# Nanobody substitutions against an N-acetyltransferase domain-containing protein

The target is an N-acetyltransferase domain-containing protein: MGRVTAPEPLCSSHQLAEFVSGEVVLDDWLKQRGLKNQALGAARTFVVCKTDTKQVAGFYSLATGSVNHVEATGSLRRNMPDPIPVIILARLAVDESCRGQGLGADLLHDAVLRCYRVSKNIGVRAIMVHALTEEAKGFYLHHGFKASQTQDRTLFLKLPQ

The starting nanobody, numbered sequentially along its chain: QLQLQESGPGLVKPSETLSLTCTVSGGSIKDLDYDWGWIRQPPGKGLEWIGHIYRLVARAYNPSLENRVTISVDTSKNQFSLKLSSVTAADTAVYYCARVPGDTLWIEEDSIDYRGQGTLVTVSS

In silico complex, binder last:
């Protein structure tokens, strides 16, 4: 049980005020919009906290969407419906104090497994992510995502069917 | 200065398709710091998210409208558009195009960075 709790849905008991990921856009969204979006059911945000606390150490958000064939690369659209139903991994962030411990990869693994479980019951075919930086793009490539040929820093992971 | 301008017919017959275009000036719809979408306000009601384009690639639609909504983009004209099919009187509303921060998944009133002045679309025989 090392450094963080198991991933769980974001809720009002979680402490967000000191979260700093190095990307202000992600920090601000978590603090200002995360709980509202969770309550509305518009997106599903999952957090991990520092062990034995409610202080958030990392999070990711999922939502559903679709990608039209005309906007998809050939590798994504082969043997896919039009539009392609996807899960958007909108944000994934780790607190700066928790970096260098593999937490980003652990969060991505949880997100991918959760999307697989969803795909067994709903006709979603891929995970879509947009990398904020070239470094983030490298992270997703390392974990088996494929880059879009036409949209910079957009990546996809096909889900099994 | 950024401006968003809605255009299209203000009167649509029931069962037909409502079609609107948003022209963006003073900024580029290719700017990936932002996403672009449509909201509406029926008479006497609050704002309702219709849908938006996420990162110029994905569409995220309000589930209650999903079967009837198509949003498209024309980057060469710096425009994006809304089509809402099979309209009824319940679709009468003021329609706004909007810019939101990138990675927005659900458009709420306080998440909107810029919006147009709005255009009334009436669905009537």
């Amino acid at each position: 049980m090392g450094r963080v709790t198991a991933p769980e849905p974001l809720c009002s008991s979680h402490q967000l005020a000191e979260f700093v990921s190095g990307e202000v856009v992600l920090d601000d969204w978590l603090k200002q919009r995360g709980l509202k979006n969770q309550a509305l059911g518009a997106a599903r945000t999952f957090v991990v906290c520092k062990t034995d606390t409610k202080q958030v150490a990392g999070f990711y958000s999922l939502a559903t969407g679709s990608v039209n064939h005309v906007e998809a690369t050939g590798s994504l659209r082969r043997n896919m419906p039009d539009p392609i139903p996807v899960i958007i991994l909108a944000r994934l962030a780790v607190d700066e104090s928790c970096r260098g411990q593999g937490l980003g990869a652990d969060l991505l693994h949880d997100a991918v497994l959760r999307c697989y479980r969803v795909s067994k019951n709903i006709g979603v075919r891929a995970i879509m992510v947009h990398a904020l930086t070239e470094e983030a793009k490298g992270f997703y490539l390392h974990h088996g995502f494929k880059a879009s040929q036409t949209q910079d820093r957009t990546l996809f992971l096909k889900l099994p069917q | 200065q950024l401006q968003l301008q809605e255009s299209g017919p203000g009167l649509v017959k029931p069962s037909e398709t409502l079609s609107l275009t948003c022209t963006v000036s003073g900024g580029s719809i290719k700017d990936l710091d932002y996403d672009w979408g449509w909201i509406r306000q029926p008479p006497g009601k609050g704002l309702e998210w219709i849908g938006h384009i996420y990162r110029l690639v994905a569409r995220a639609y309000n589930p209650s409208l999903e079967n009837r909504v198509t949003i498209s983009v024309d980057t060469s004209k710096n425009q994006f558009s809304l089509k809402l099919s099979s309209v009824t009187a319940a679709d009468t509303a003021v329609y706004y195009c909007a810019r939101v921060p990138g990675d927005t998944l659900w458009i709420e009133e306080d998440s909107i960075d810029y919006r147009g002045q709005g255009t009334l679309v009436t669905v009537s025989s």

Every structure and outcome here comes from computational prediction, and none has been measured in an assay.

## CDR2 and the target's strands

Q: Binder R55 rests against target H130. How would binding shift if the nanobody took on R55D?

A: It is predicted to weaken sharply, so the starting design remains the parent. The mutant cannot be placed reliably on the target. Possibly the short, charged aspartate cannot replace arginine's long hydrocarbon stem.

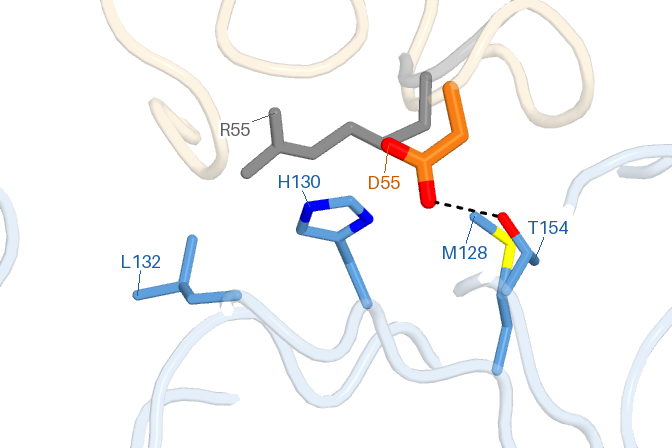
R55D, with the old side chain in gray, the new one in orange, and target M128, H130 and L132 in blue. Throughout, dashed lines are the polar contacts of just the one model drawn; a bond that most other predictions lack is treated as absent in the text.

Q: Binder A58 touches target M128. What's the verdict on A58Q?

A: Unfavorable: much weaker predicted binding, with no dependable model of the complex. Glutamine may be too large or too polar for the space beside the methionine.

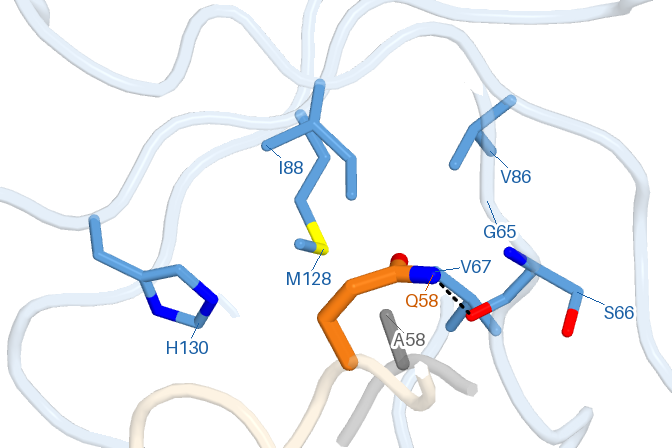
A58Q among target V67, I88 and M128.

## CDR2 and the neighboring loops

Q: Binder R55 meets target H130, while W106 in CDR3 lies against target A42. What is R55N+W106V likely to do to binding?

A: The prediction is a steep loss. No trustworthy arrangement emerges, and this mutant alone cannot tell us which substitution is responsible.

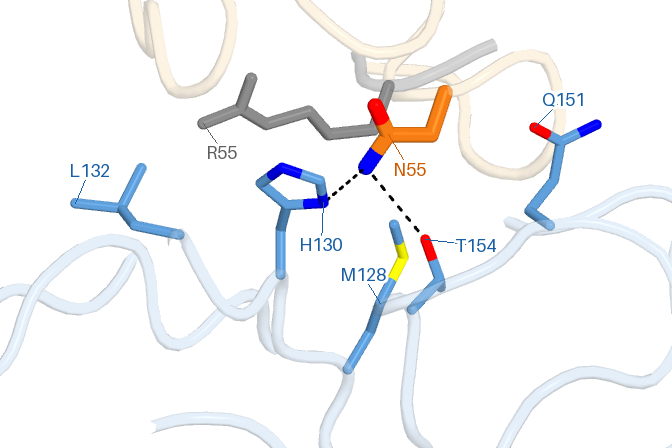
R55N near target M128, H130 and Q151.

Q: Binder R59 has a backbone hydrogen bond to target S66 and a salt bridge to target E71; binder E108 hydrogen-bonds to target N37. Would R59Y+E108G give us a better binder?

A: No, a far worse one is predicted, and its position on the target is uncertain. Losing either side chain's polar contact could matter, as could glycine's added flexibility.

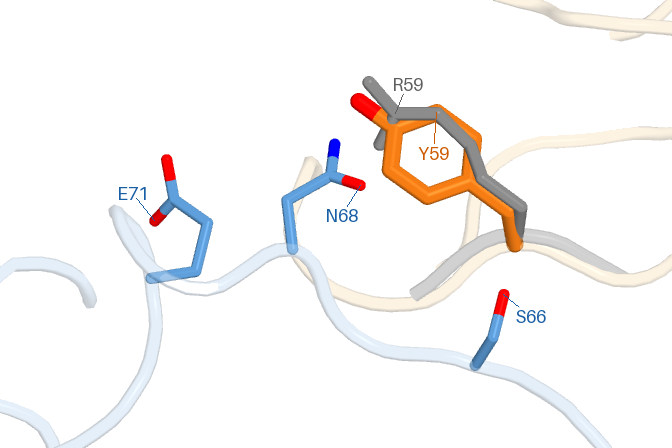
R59Y beside target S66, N68 and E71.

## CDR3 and the helix around target R33

Q: Binder L32 in CDR1 grazes target H130 and D152, and binder S111 only brushes target R33. Can L32A+S111E be regarded as beneficial?

A: Yes, predicted binding improves, and this mutant becomes the parent. A32 makes no lasting contact, while E111 lies along target R33 and forms a salt bridge with it. That charge pairing is a plausible cause, although neither substitution is tested alone.

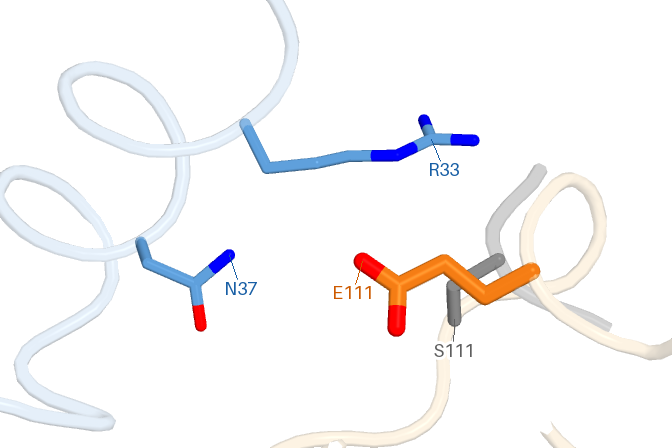
S111E with target R33 and N37.

Q: Binder W106 leans on target L40 and A42, where helix gives way to loop. With W106V, would the nanobody hold on more firmly?

A: Yes, more firmly in the prediction, and V106 is carried forward. Valine nestles against target N37 and A42. Binder W49 now reaches target A42 and binder E108 meets target K36, though binder D110 loses its salt bridge to target R33. The smaller side chain may let its neighbors settle closer. This also casts suspicion on R55N in the earlier pair, although that had a different parent.

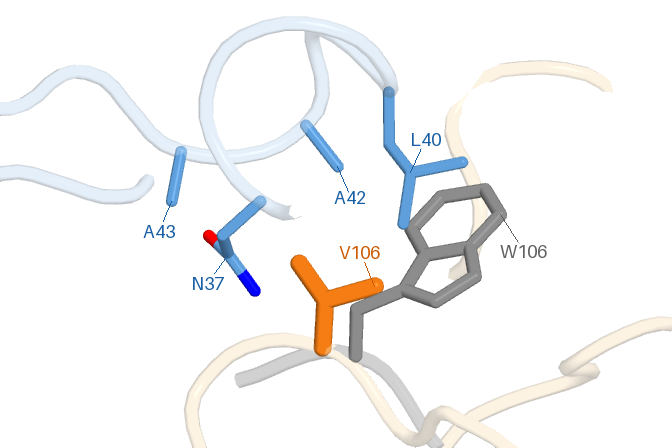
W106V among target N37, L40, A42 and A43.

## Around target I88, M128 and S66

Q: Binder Y54 covers target I88 and M128. How would binding shift with Y54R?

A: It is expected to weaken greatly, and the mutant finds no convincing placement. These two nonpolar strand residues probably suit an aromatic ring better than a charged group.

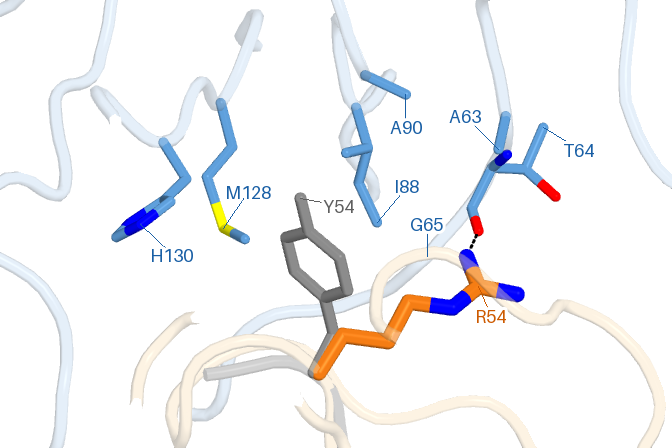
Y54R with target I88, A90, M128 and H130.

Q: Binder V57 contacts target V67, M128 and Q151, and binder E111 lies along target R33. What's the verdict on V57I+E111Y?

A: Unfavorable: computed binding is much weaker. I57 adds contacts with target E71 and F156, and Y111 touches target W29 and R33. Binder E108 gains a salt bridge to target R33 but leaves target L40, while binder L105 leaves target A43. Crowding at 57 or the lost negative charge at 111 could be responsible.

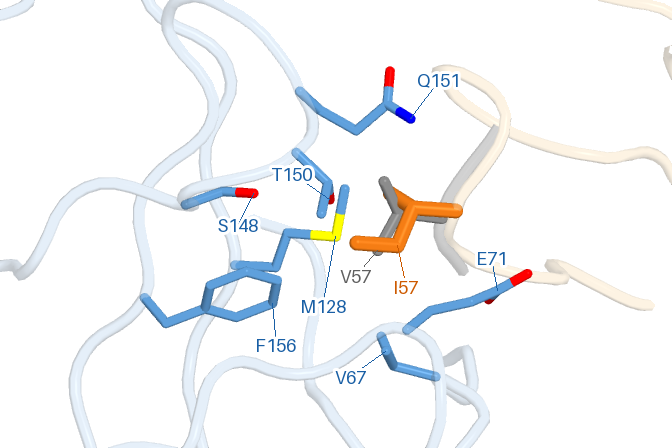
V57I amid target V67, E71, M128, Q151 and F156.

Q: Binder R59 still pairs with target S66 through its backbone and target E71 through its charge. What is R59Y alone likely to do?

A: Next to nothing, by prediction, so the parent keeps R59. Tyrosine gives up the salt bridge but retains the backbone hydrogen bond, and binder V57 picks up target T154. The charge therefore looks dispensable, which makes E108G the likelier culprit in R59Y+E108G, though the parent has since changed.

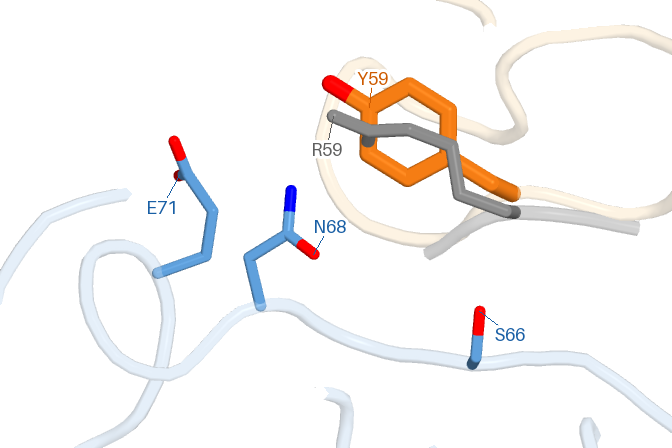
R59Y alongside target S66, N68 and E71.

Q: Binder Y54 sits on target I88 and M128, and binder R55 on target H130. Would Y54T+R55K give us a better binder?

A: No, it is predicted to be far worse, with no reliable complex to inspect. Lysine preserves the charge and much of the length at 55, so losing the ring at 54 is the more tempting explanation, but the two are not separated.

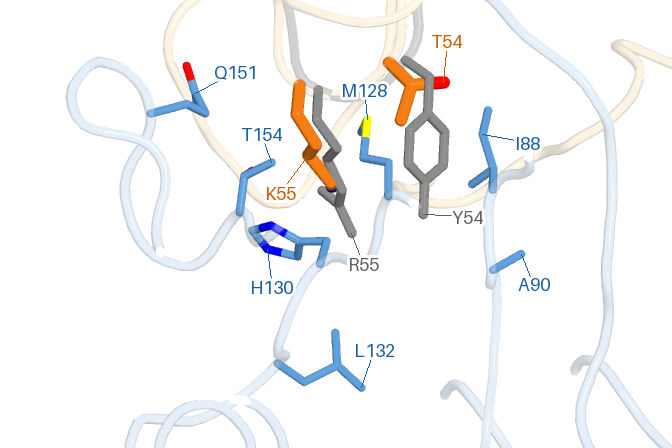
Y54T+R55K with target I88, M128 and H130.

Q: Binder A60 makes only glancing contact with target T64. Can A60I be regarded as beneficial?

A: Yes, modelled binding strengthens, and I60 joins the parent. Isoleucine reaches target I88, which binder L105 no longer touches. Binder V106 also gains target L40, and binder D110 recovers its salt bridge to target R33. The larger nonpolar side chain probably covers a surface that alanine is too short to reach.

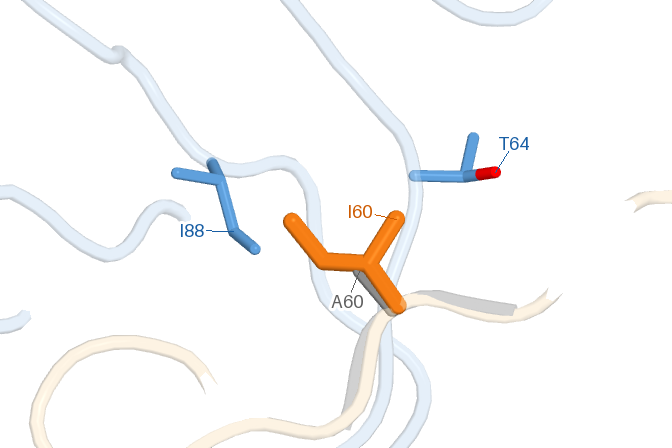
A60I beside target T64 and I88.

Q: Binder V57 fits against target V67, M128 and Q151, while binder R59 engages target S66 and E71. With V57Y+R59N, would the nanobody hold on more firmly?

A: No, less firmly, according to the prediction. Y57 keeps valine's partners and adds target L76 and T154; N59 keeps the backbone bond without the salt bridge. Since R59Y loses that bridge harmlessly, bulk at 57 is a reasonable suspect, though asparagine may contribute. Touching more residues need not mean fitting better.

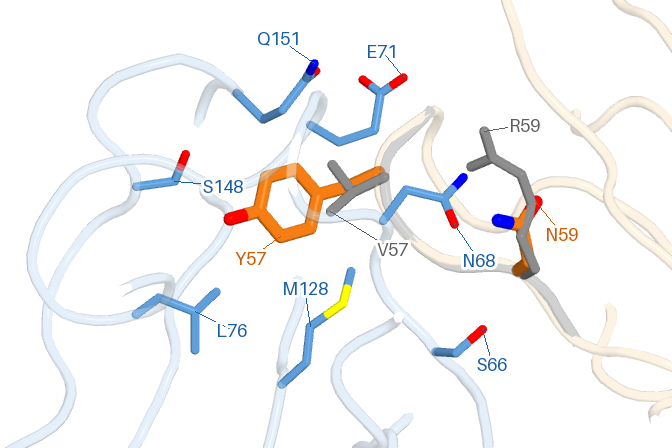
V57Y+R59N with target S66, E71, L76, M128 and Q151.

## Around target R91 and H130

Q: Binder D103 forms a salt bridge with target R91. How would binding shift with D103A?

A: It is predicted to weaken a great deal. A103 hydrogen-bonds to target R91 through its backbone, but the charge pairing is gone. Binder W49 also loses target A42, and binder V106 loses target L40. Alanine may offer too little in exchange for the contact it removes.

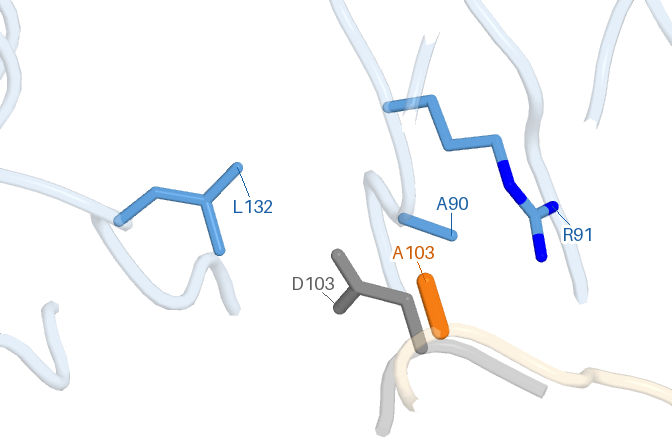
D103A near target A90, R91 and L132.

Q: Binder R55 rests on target H130, whereas binder G102 has no consistent partner. What's the verdict on R55I+G102A?

A: Indifferent: no real change in predicted binding, and the parent stays. I55 touches target H130 and Q151, A102 remains without a steady contact, and binder V57 loses target M128. Unless G102A is compensating, position 55 seems to need hydrocarbon surface more than positive charge. That would fit the poor showing of the mutants carrying short, polar aspartate or asparagine there.

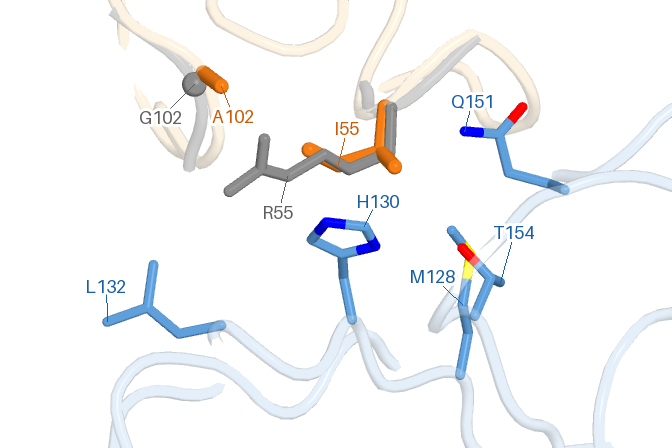
R55I+G102A with target H130, L132 and Q151.

## CDR2 side chains and backbone

Q: The ring of binder Y54 lies across target I88 and M128. What is Y54F likely to do to binding?

A: Essentially nothing is predicted to change, so Y54 is retained. Phenylalanine meets the same target residues, although binder V106 slips away from target L40. The ring appears to do the work, with little help from the hydroxyl.

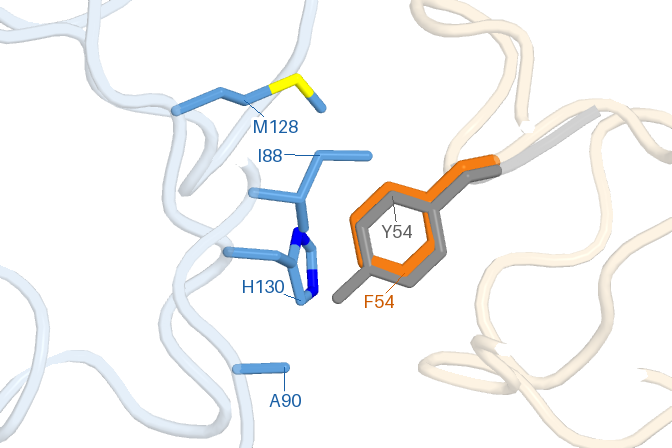
Y54F with target I88, A90, M128 and H130.

Q: In the current parent, Y54 still contacts target I88 and M128, and R55 target H130. Would Y54R+R55K give us a better binder?

A: No, a much worse one is expected. R54 still reaches target I88 and M128, and K55 touches target M128 and H130. Binder L105 gains target I88, while binder V57 loses target M128. These contacts hardly explain so large a drop. Placing a charge against nonpolar residues may be the cost, consistent with Y54R alone.

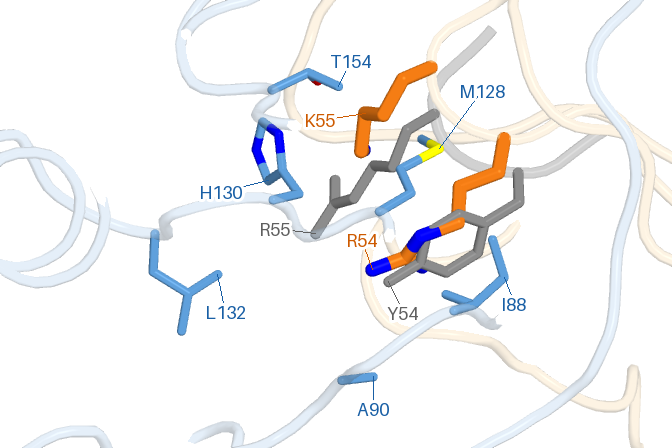
Y54R+R55K among target I88, M128 and H130.

Q: Binder R59 bonds backbone to backbone with target S66 and pairs with target E71. Can R59P be regarded as beneficial?

A: No, it is computed to be highly detrimental. Proline only skims target G65 and S66, losing both interactions. It has no amide hydrogen to donate and restricts the backbone's shape. Set beside the tolerated tyrosine, this suggests that backbone pairing is what matters here.

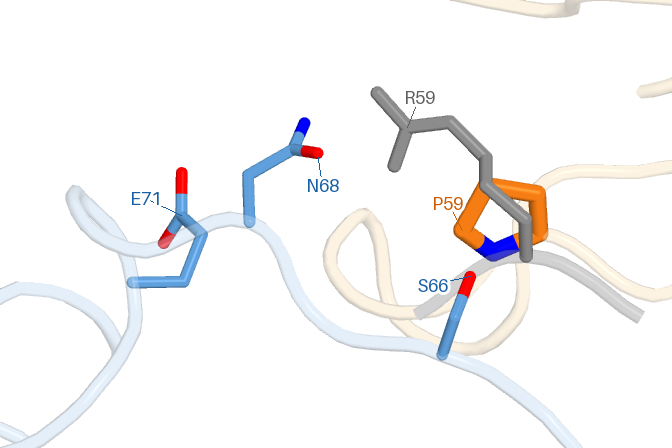
R59P beside target S66, N68 and E71.

## CDR3 beside target R91

Q: Binder D103 pairs its charge with target R91. With D103P, would the nanobody hold on more firmly?

A: No, about as firmly as before in the prediction, and the parent keeps D103. Proline loses the salt bridge but settles against target L132. Binder L105 gains target I88, and binder V106 loses target L40. The bridge thus seems replaceable: proline's nonpolar contact or its stiffening of the loop may compensate where alanine cannot.

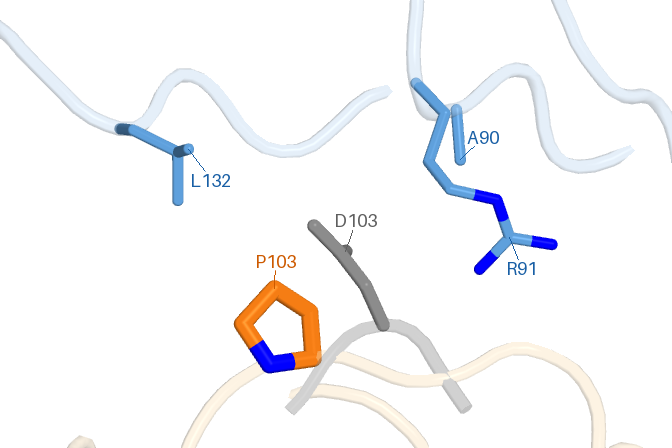
D103P near target A90, R91 and L132.

## The whole interface

The best design carries L32A+A60I+W106V+S111E. Its interface is modelled with confidence, and it is predicted to bind far better than the start.

Its sequence is: QLQLQESGPGLVKPSETLSLTCTVSGGSIKDADYDWGWIRQPPGKGLEWIGHIYRLVARIYNPSLENRVTISVDTSKNQFSLKLSSVTAADTAVYYCARVPGDTLVIEEDEIDYRGQGTLVTVSS

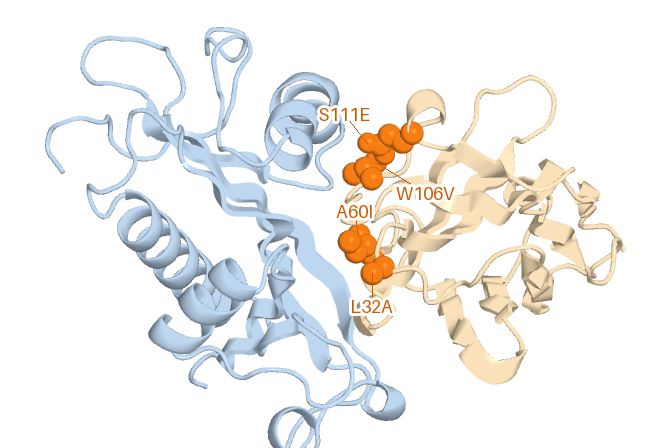
The final complex, with the target in pale blue, the binder in pale orange, and side chains that differ from the start as orange spheres.

What does this target want from a binder? Across its strands, the predictions favor a nonpolar CDR2 surface: an aromatic ring at binder 54 over target I88 and M128, isoleucine at 60 beside target I88, and arginine or perhaps isoleucine at 55 against target H130. They favor keeping binder V57 and A58 compact, and a residue at 59 whose backbone can pair with target S66.

In CDR3, they favor aspartate or proline at 103 and valine over tryptophan at 106. Binder L105, never varied, covers target A43, A63 and A90. The acidic binder residues E108, D110 and E111 face the helix bearing target R33 and K36 and look worth keeping, though none is tested alone.

The predictions argue against arginine at binder 54, short polar residues at 55, glutamine at 58, proline at 59 and alanine at 103 and, less certainly, against extra bulk at 57 or removing the acids at 108 and 111.